The starting design is a 66-residue helical minibinder, modelled against the helices of a rubrerythrin diiron-binding domain-containing protein from Atribacterota.

Target: MNLEVIFEFALKMEEDGRQFYLSGISRVANPLSKEVLKRLADEELVHIERIQEGFERISKGQQFVFESWGGIRKSTREYFENIFTEAQKHTEKLIPPTSEELDILQTAMDLESKAHRFYVEKRKEVQEKDVQDFLDFLASEEYRHYNLLFNTYEYLRSPEEWHFGEEKPIFEGG

Starting binder: MTYEEFKARYRRKHFEAYRRRVRKGQGGEDESIDYSKLSDEEVLEVFDEYFNVEEMARLEWEELTQ

Predicted starting complex, target first:
Amino acid sequence: MNLEVIFEFALKMEEDGRQFYLSGISRVANPLSKEVLKRLADEELVHIERIQEGFERISKGQQFVFESWGGIRKSTREYFENIFTEAQKHTEKLIPPTSEELDILQTAMDLESKAHRFYVEKRKEVQEKDVQDFLDFLASEEYRHYNLLFNTYEYLRSPEEWHFGEEKPIFEGG
Amino acid sequence: MTYEEFKARYRRKHFEAYRRRVRKGQGGEDESIDYSKLSDEEVLEVFDEYFNVEEMARLEWEELTQ
């Protein structure tokens, strides 16, 4: 598969994912689910813009150049941790999830798992270093999306059994 | 908890979520396969290939132990 086809497929995949997240916001009951879907839709938009920029450069015969936005990614991770921390403070206010809400989150987890696998597999087919790094970055992003959705799903399904970062060491000594 | 204990719990939790999706007719990319008809053992084999559990568990462990 050449780079143009890889980027075209990636673009469609990210666009379909963003549209799924946007359509899900009104169909989920819990504010936590709404916030997660909104944030994922926003992050998919960033992916779409970066993939489209890369596709345009490749189509013009230009070299792809990857510039990581890892600092933004770390800040986003801390934001999601804060969201879950606030949710745990108010578990008595939790709205029981509907079956549709849980189905939406499960479908989202499947979409992110497929996206992660796509980037991991296509990374193996690509020889250009900057494209390899870009696909690795996107794969890492899709893993984080999957993990956020998984934790949201598990929390809503069984809040009493759920722990964010379960069994996390309190002390880093060793 | 050791990493091996963490990984085993991680794999079980994510497999159970994946199995729930498969039983509802979700999951899988091969349209010629009806994943809902696979045995639990066959679903586990697909899950292990699909999720790259070794990599995902390691990444999560590294974030939790930072």
């Amino acid at each position: 598969m050449n780079l143009e086809v890889i980027f075209e497929f990636a673009l469609k995949m990210e666009e379909d994912g963003r549209q799924f997240y946007l359509s899900g916001i009104s169909r989920v009951a819990n504010p936590l689910s709404k916030e997660v879907l909104k944030r994922l839709a926003d992050e998919e938009l960033v992916h779409i813009e970066r993939i489209q920029e890369g596709f345009e450069r490749i189509s013009k015969g230009q070299q792809f150049v990857f510039e990581s936005w890892g600092g933004i990614r770390k800040s986003t991770r801390e934001y999601f941790e804060n969201i879950f921390t606030e949710a745990q403070k108010h578990t008595e206010k939790l709205i029981p999830p509907t079956s549709e809400e849980l189905d939406i989150l499960q479908t989202a987890m499947d979409l992110e798992s497929k996206a992660h696998r796509f980037y991991v597999e296509k990374r193996k087919e690509v020889q250009e270093k900057d494209v390899q790094d870009f696909l690795d970055f996107l794969a890492s992003e899709e893993y984080r999306h999957y993990n956020l959705l998984f934790n949201t799903y598990e929390y809503l399904r069984s809040p009493e059994e759920w722990h964010f970062g379960e069994e996390k060491p309190i002390f880093e000594g060793g | 908890m050791t990493y091996e204990e963490f990984k085993a719990r991680y794999r079980r939790k994510h497999f159970e979520a994946y199995r729930r999706r498969v039983r509802k007719g979700q999951g899988g990319e091969d349209e010629s396969i009806d994943y809902s008809k696979l045995s639990d053992e066959e679903v586990l084999e697909v899950f292990d290939e699909y999720f790259n559990v070794e990599e995902m568990a390691r990444l999560e462990w590294e974030e939790l132990t930072q």

The binder's first helix lies across target Tyr146 and Phe150, the following loop reaches target Lys114 and Arg117, and the third helix covers target Tyr143. All structures and outcomes here are computed predictions, untested by experiment. Each design is made from, and compared with, the best so far, called the incumbent.

The first swap, Glu29 to Phe, leaves the ranking about level. A salt bridge to target Arg117 gives way to packing against Asp110, Ser113 and Lys114, apparently an even trade. The start remains the incumbent.

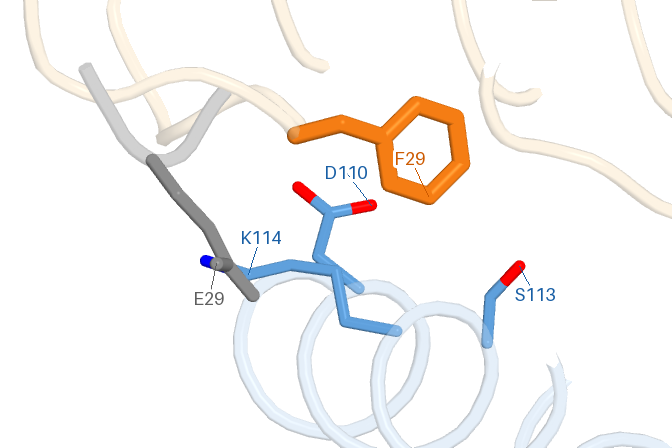
Glu29 to Phe, old binder overlaid on the new pose, with the old side chain gray, the new orange, and target Asp110, Ser113 and Lys114 blue. Dashes in these pictures mark polar contacts in a single prediction; the description keeps to bonds found in a majority of the models.

Val53 to Phe with Glu60 to Ile is predicted to impair binding. Val53 has no steady contact, whereas Glu60 makes a hydrogen bond to target Tyr143 that an isoleucine side chain cannot. No reliable pose emerges, and either swap could be responsible.

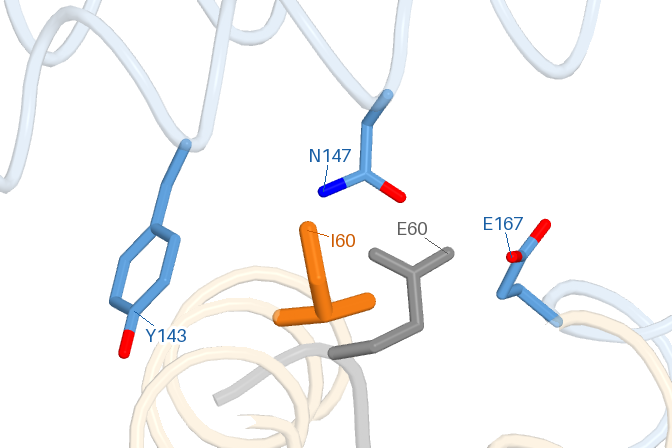
Glu60 to Ile, with target Tyr143, Asn147 and Glu167.

Arg21 to Ser with Gln66 to His ranks about the same and is not kept. Serine replaces packing against target Gln106 and Met109 with a hydrogen bond to Asp110, which may compensate. Position 66 makes no lasting contact either way.

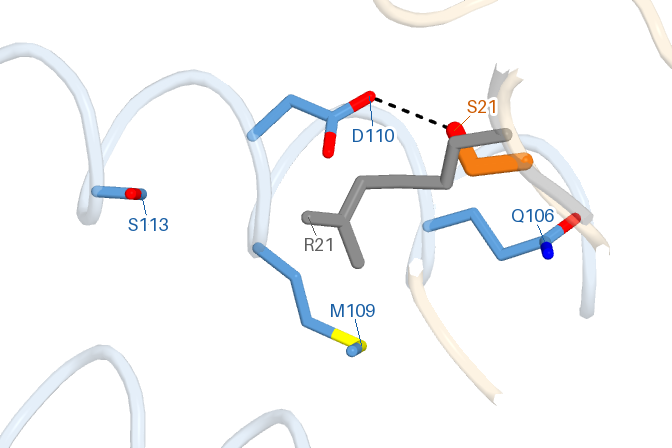
Arg21 to Ser, with target Gln106, Met109, Asp110 and Ser113.

Gly28 to Tyr with Glu63 to Arg is predicted to improve binding greatly, giving a new incumbent. Glu63 pairs with target Arg77 and Arg144; in a shifted pose, Arg63 lies against Arg77 and pairs with the acidic Glu81. Position 28 loses its backbone hydrogen bond to target Lys114, while binder Arg21 gains bonds to target Asp110 and Tyr146. The charge reversal may allow a better seating, but neither swap is tested alone.

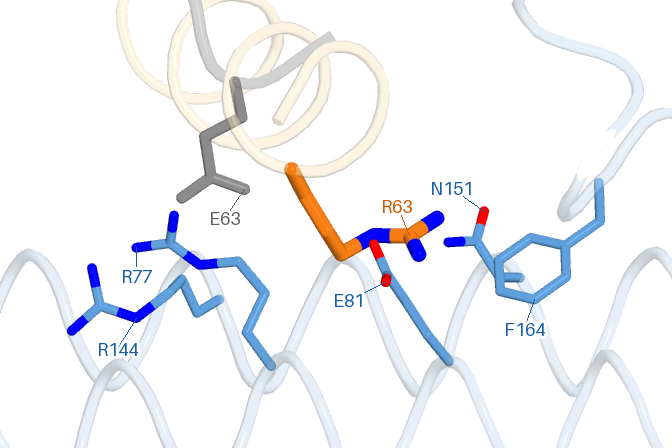
Glu63 to Arg, with target Arg77, Glu81 and Arg144.

His14 to Met with Lys24 to Glu ranks far lower, with no dependable pose. In the incumbent, His14 rests on target Tyr146 and Phe150, and Lys24 bonds to target Asp103 and Gln106. Losing the ring and placing an acid near Asp103 could both hurt.

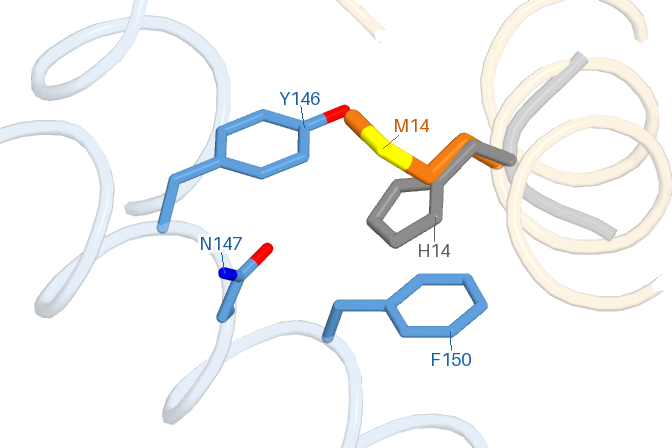
His14 to Met, overlaid on the earlier pose, with target Tyr146, Asn147 and Phe150.

His14 to Glu alone is expected to give a much weaker binder, and it cannot be placed with confidence. Position 14 therefore matters in its own right, probably because a carboxylate is costly to bury against two aromatic rings.

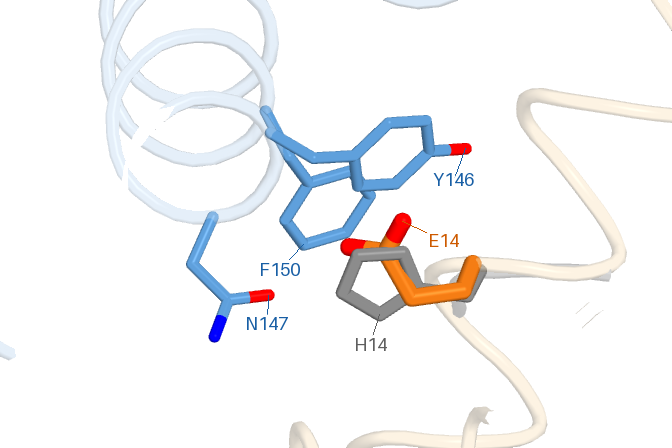
His14 to Glu, overlaid on the earlier pose, with target Tyr146, Asn147 and Phe150.

Met56 to Asp is predicted to impair binding severely. Methionine fits against target Tyr143 and Tyr146, a surface that short, charged aspartate is unlikely to suit. The variant's pose is unresolved.

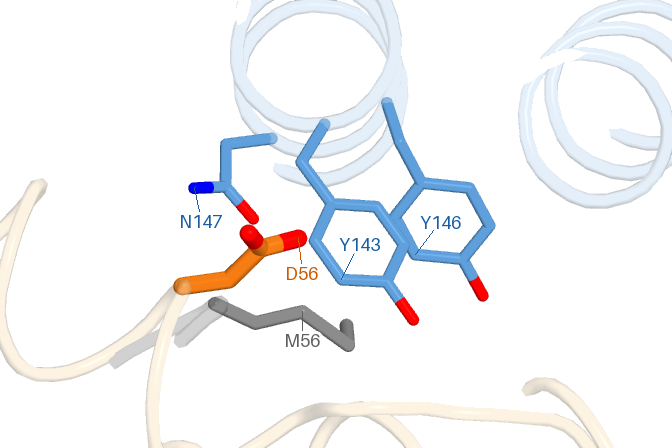
Met56 to Asp, overlaid on the earlier pose, with target Tyr143, Tyr146 and Asn147.

Glu29 to Phe, now in the design carrying Tyr28 and Arg63, ranks higher and is kept. A hydrogen bond to target Ser113 becomes ring packing against Ser113 and Lys114. Here Glu29 has no salt bridge to surrender, which may explain why a previously neutral swap helps. A swap's value depends on its background.

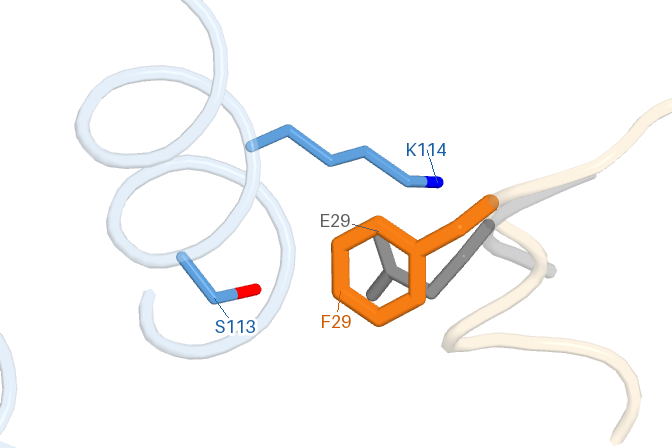
Glu29 to Phe, with target Ser113 and Lys114.

Arg21 to Met with Tyr28 to Glu is expected to be a stronger binder and becomes the incumbent. Methionine gives up arginine's contacts with target Tyr146, retains Gln106 and Met109, and adds Asp110. Position 28 trades a backbone hydrogen bond with target Lys114 for a glancing touch, while binder Tyr10 and Lys13 settle onto target Phe150. Better nonpolar packing is a plausible cause, though the swaps share the credit.

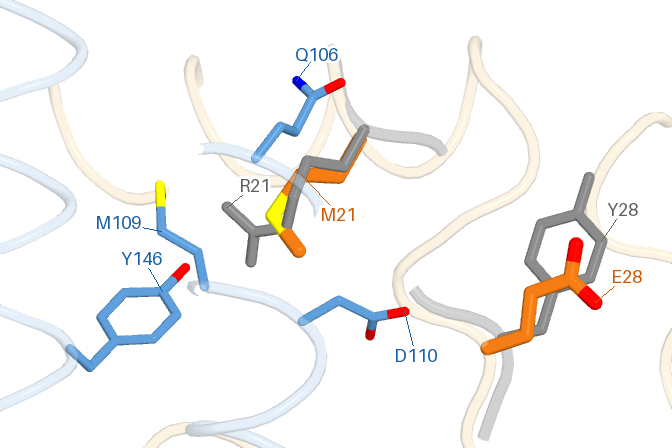
Arg21 to Met and Tyr28 to Glu, with target Gln106, Met109, Asp110 and Tyr146.

Met1 to Val with Glu60 to Thr ranks much lower. Val1 meets target Phe171, and Thr60 meets Phe84 in place of glutamate's hydrogen bond to target Asn151. The pose shifts, and binder Tyr10, Phe51 and Glu55 lose packing that the new contacts seem unable to repay.

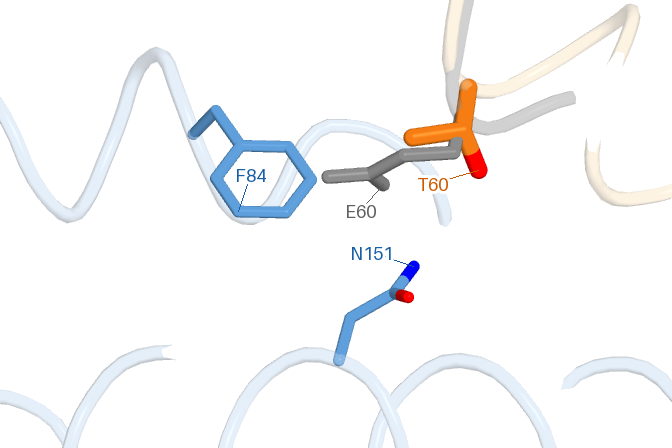
Glu60 to Thr, old binder overlaid on the new pose, with target Phe84 and Asn151.

Glu55 to Leu is predicted to impair binding sharply. Glutamate lies against target Tyr143, but leucine sits by Asp133 and Asp136 in a different pose altogether. The contacts do not explain the move.

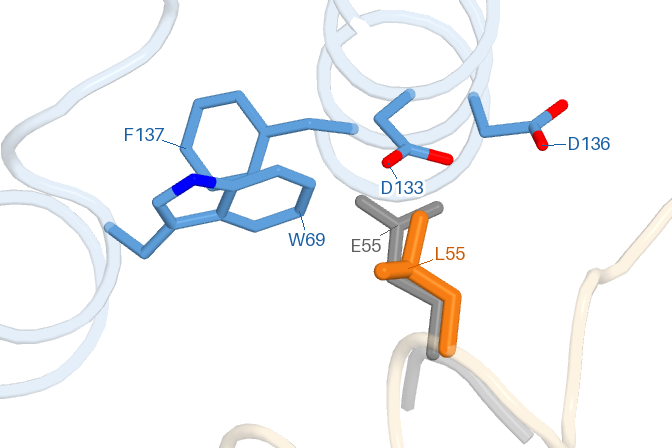
Glu55 to Leu, old binder overlaid on the new pose, with target Asp133 and Asp136.

With Met56 to Phe and Arg63 to Ala, the design is expected to be a far weaker binder. Phe56 keeps target Tyr143 but exchanges Tyr146 for His116, and Ala63 no longer reaches target Glu81. The pose shifts, taking binder Tyr10 off target Asn147 and Phe150. Added bulk at 56 or lost reach at 63 could be the cause.

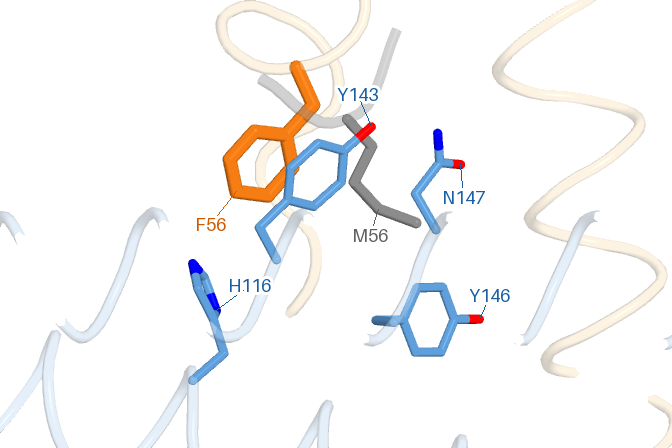
Met56 to Phe, with target His116, Tyr143, Tyr146 and Asn147.

Tyr10 to Ala ranks far lower. Tyrosine hydrogen-bonds to target Asn147 and packs against it and Phe150, while alanine makes no steady contact. Binder His14, Met56 and Leu59 also lose contacts, suggesting that this ring steadies two helices on the target.

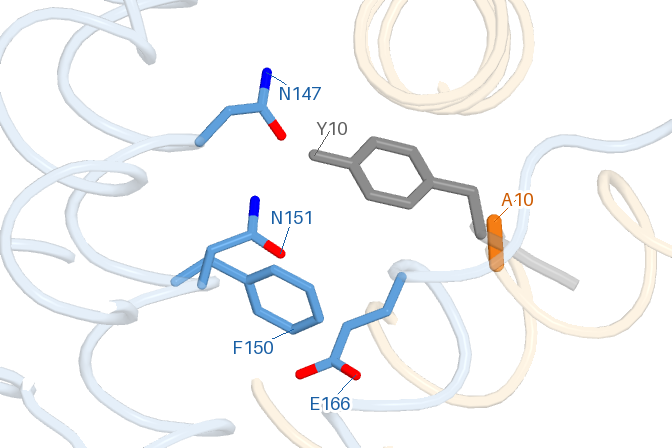
Tyr10 to Ala, with target Asn147 and Phe150.

Tyr50 to Ala with Glu60 to Asp is predicted to impair binding greatly. Ala50 only grazes target Arg117, where the ring had packed, and Asp60 loses the hydrogen bond to target Asn151 as the pose shifts. Aspartate keeps the charge but may be too short, although its effect is not isolated.

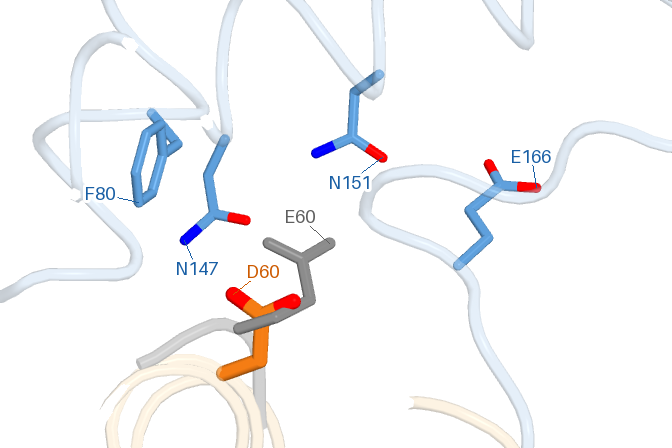
Glu60 to Asp, with target Phe80, Asn147 and Asn151.

Tyr10 to His with Trp61 to Tyr ranks lower. His10 merely brushes target Asn147 and leaves Phe150, while position 61 goes from skimming target Ile170 to resting on Phe171. The smaller ring at 10 is the likelier liability, given the alanine result.

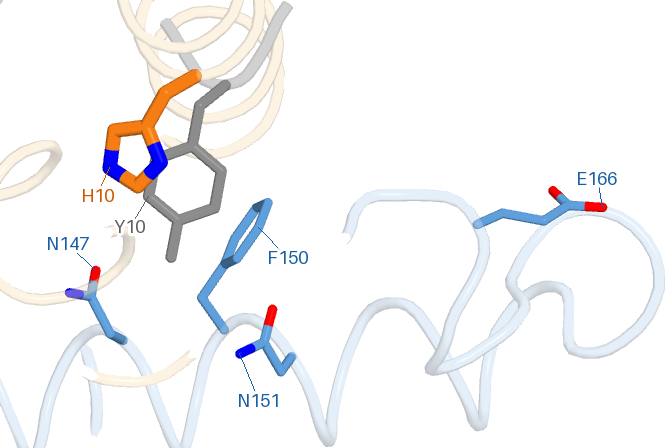
Tyr10 to His, with target Asn147 and Phe150.

Phe29 to Pro with Glu55 to Asp is expected to make a much weaker binder. Proline loses the ring's packing against target Ser113, Lys114 and Arg117, and may constrain the loop. Asp55 still touches target Tyr143, so suspicion falls mainly on position 29, without proof.

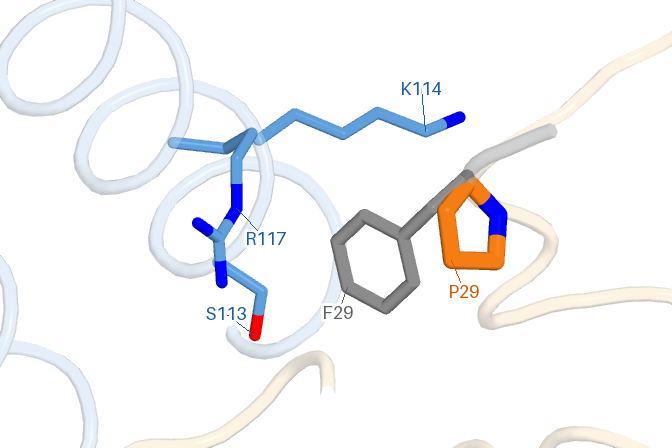
Phe29 to Pro, with target Ser113, Lys114 and Arg117.

Met21 to Lys with Met56 to Phe ranks far lower. Lysine keeps target Gln106 and hydrogen-bonds to Thr107, but leaves Met109 and Asp110. Phe56 touches target His116, Tyr143 and Tyr146, yet loses the backbone bond to Asn147. Both designs containing Phe56 shift and pull binder Tyr10 from its partners, hinting that a rigid ring fits here less well than flexible methionine.

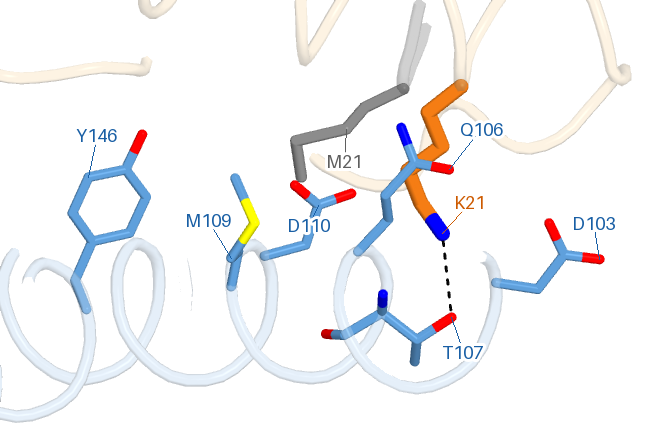
Met21 to Lys, with target Gln106, Thr107, Met109 and Asp110.

The best design overall carries Arg21 to Met, Gly28 to Glu, Glu29 to Phe and Glu63 to Arg. It ranks far higher than the start, and its interface is predicted with confidence.

Final binder: MTYEEFKARYRRKHFEAYRRMVRKGQGEFDESIDYSKLSDEEVLEVFDEYFNVEEMARLEWERLTQ

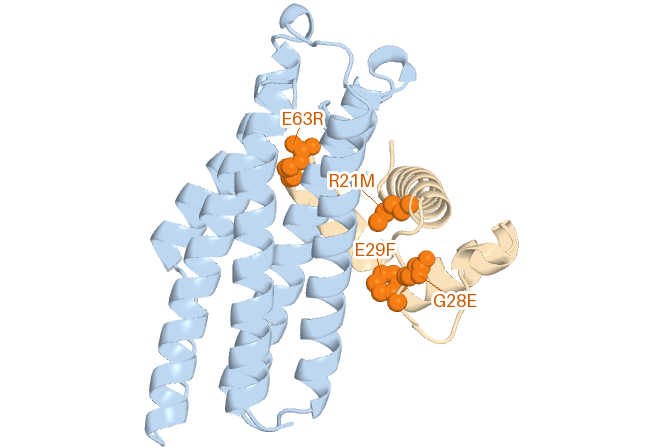
The final complex, target pale blue and binder pale orange, with side chains that differ from the start as orange spheres.

The predictions favor a binder that covers target Tyr143, Tyr146, Asn147 and Phe150 with a hydrogen-bonding tyrosine at 10, histidine at 14 and flexible methionine at 56. Around this core they favor phenylalanine at 29 against target Ser113 and Lys114, at least in the later background, and glutamate over leucine at 55. Paired swaps give less direct support to methionine at 21, tyrosine at 50, lysine at 24 facing target Asp103, glutamate at 60 reaching target Asn151, and arginine at 63 near target Glu81.

They disfavor acids at 14 or 56, against the target's aromatic rings, and removal of the ring at 10. With less certainty, they also disfavor phenylalanine at 56, proline at 29 and shorter side chains at 60.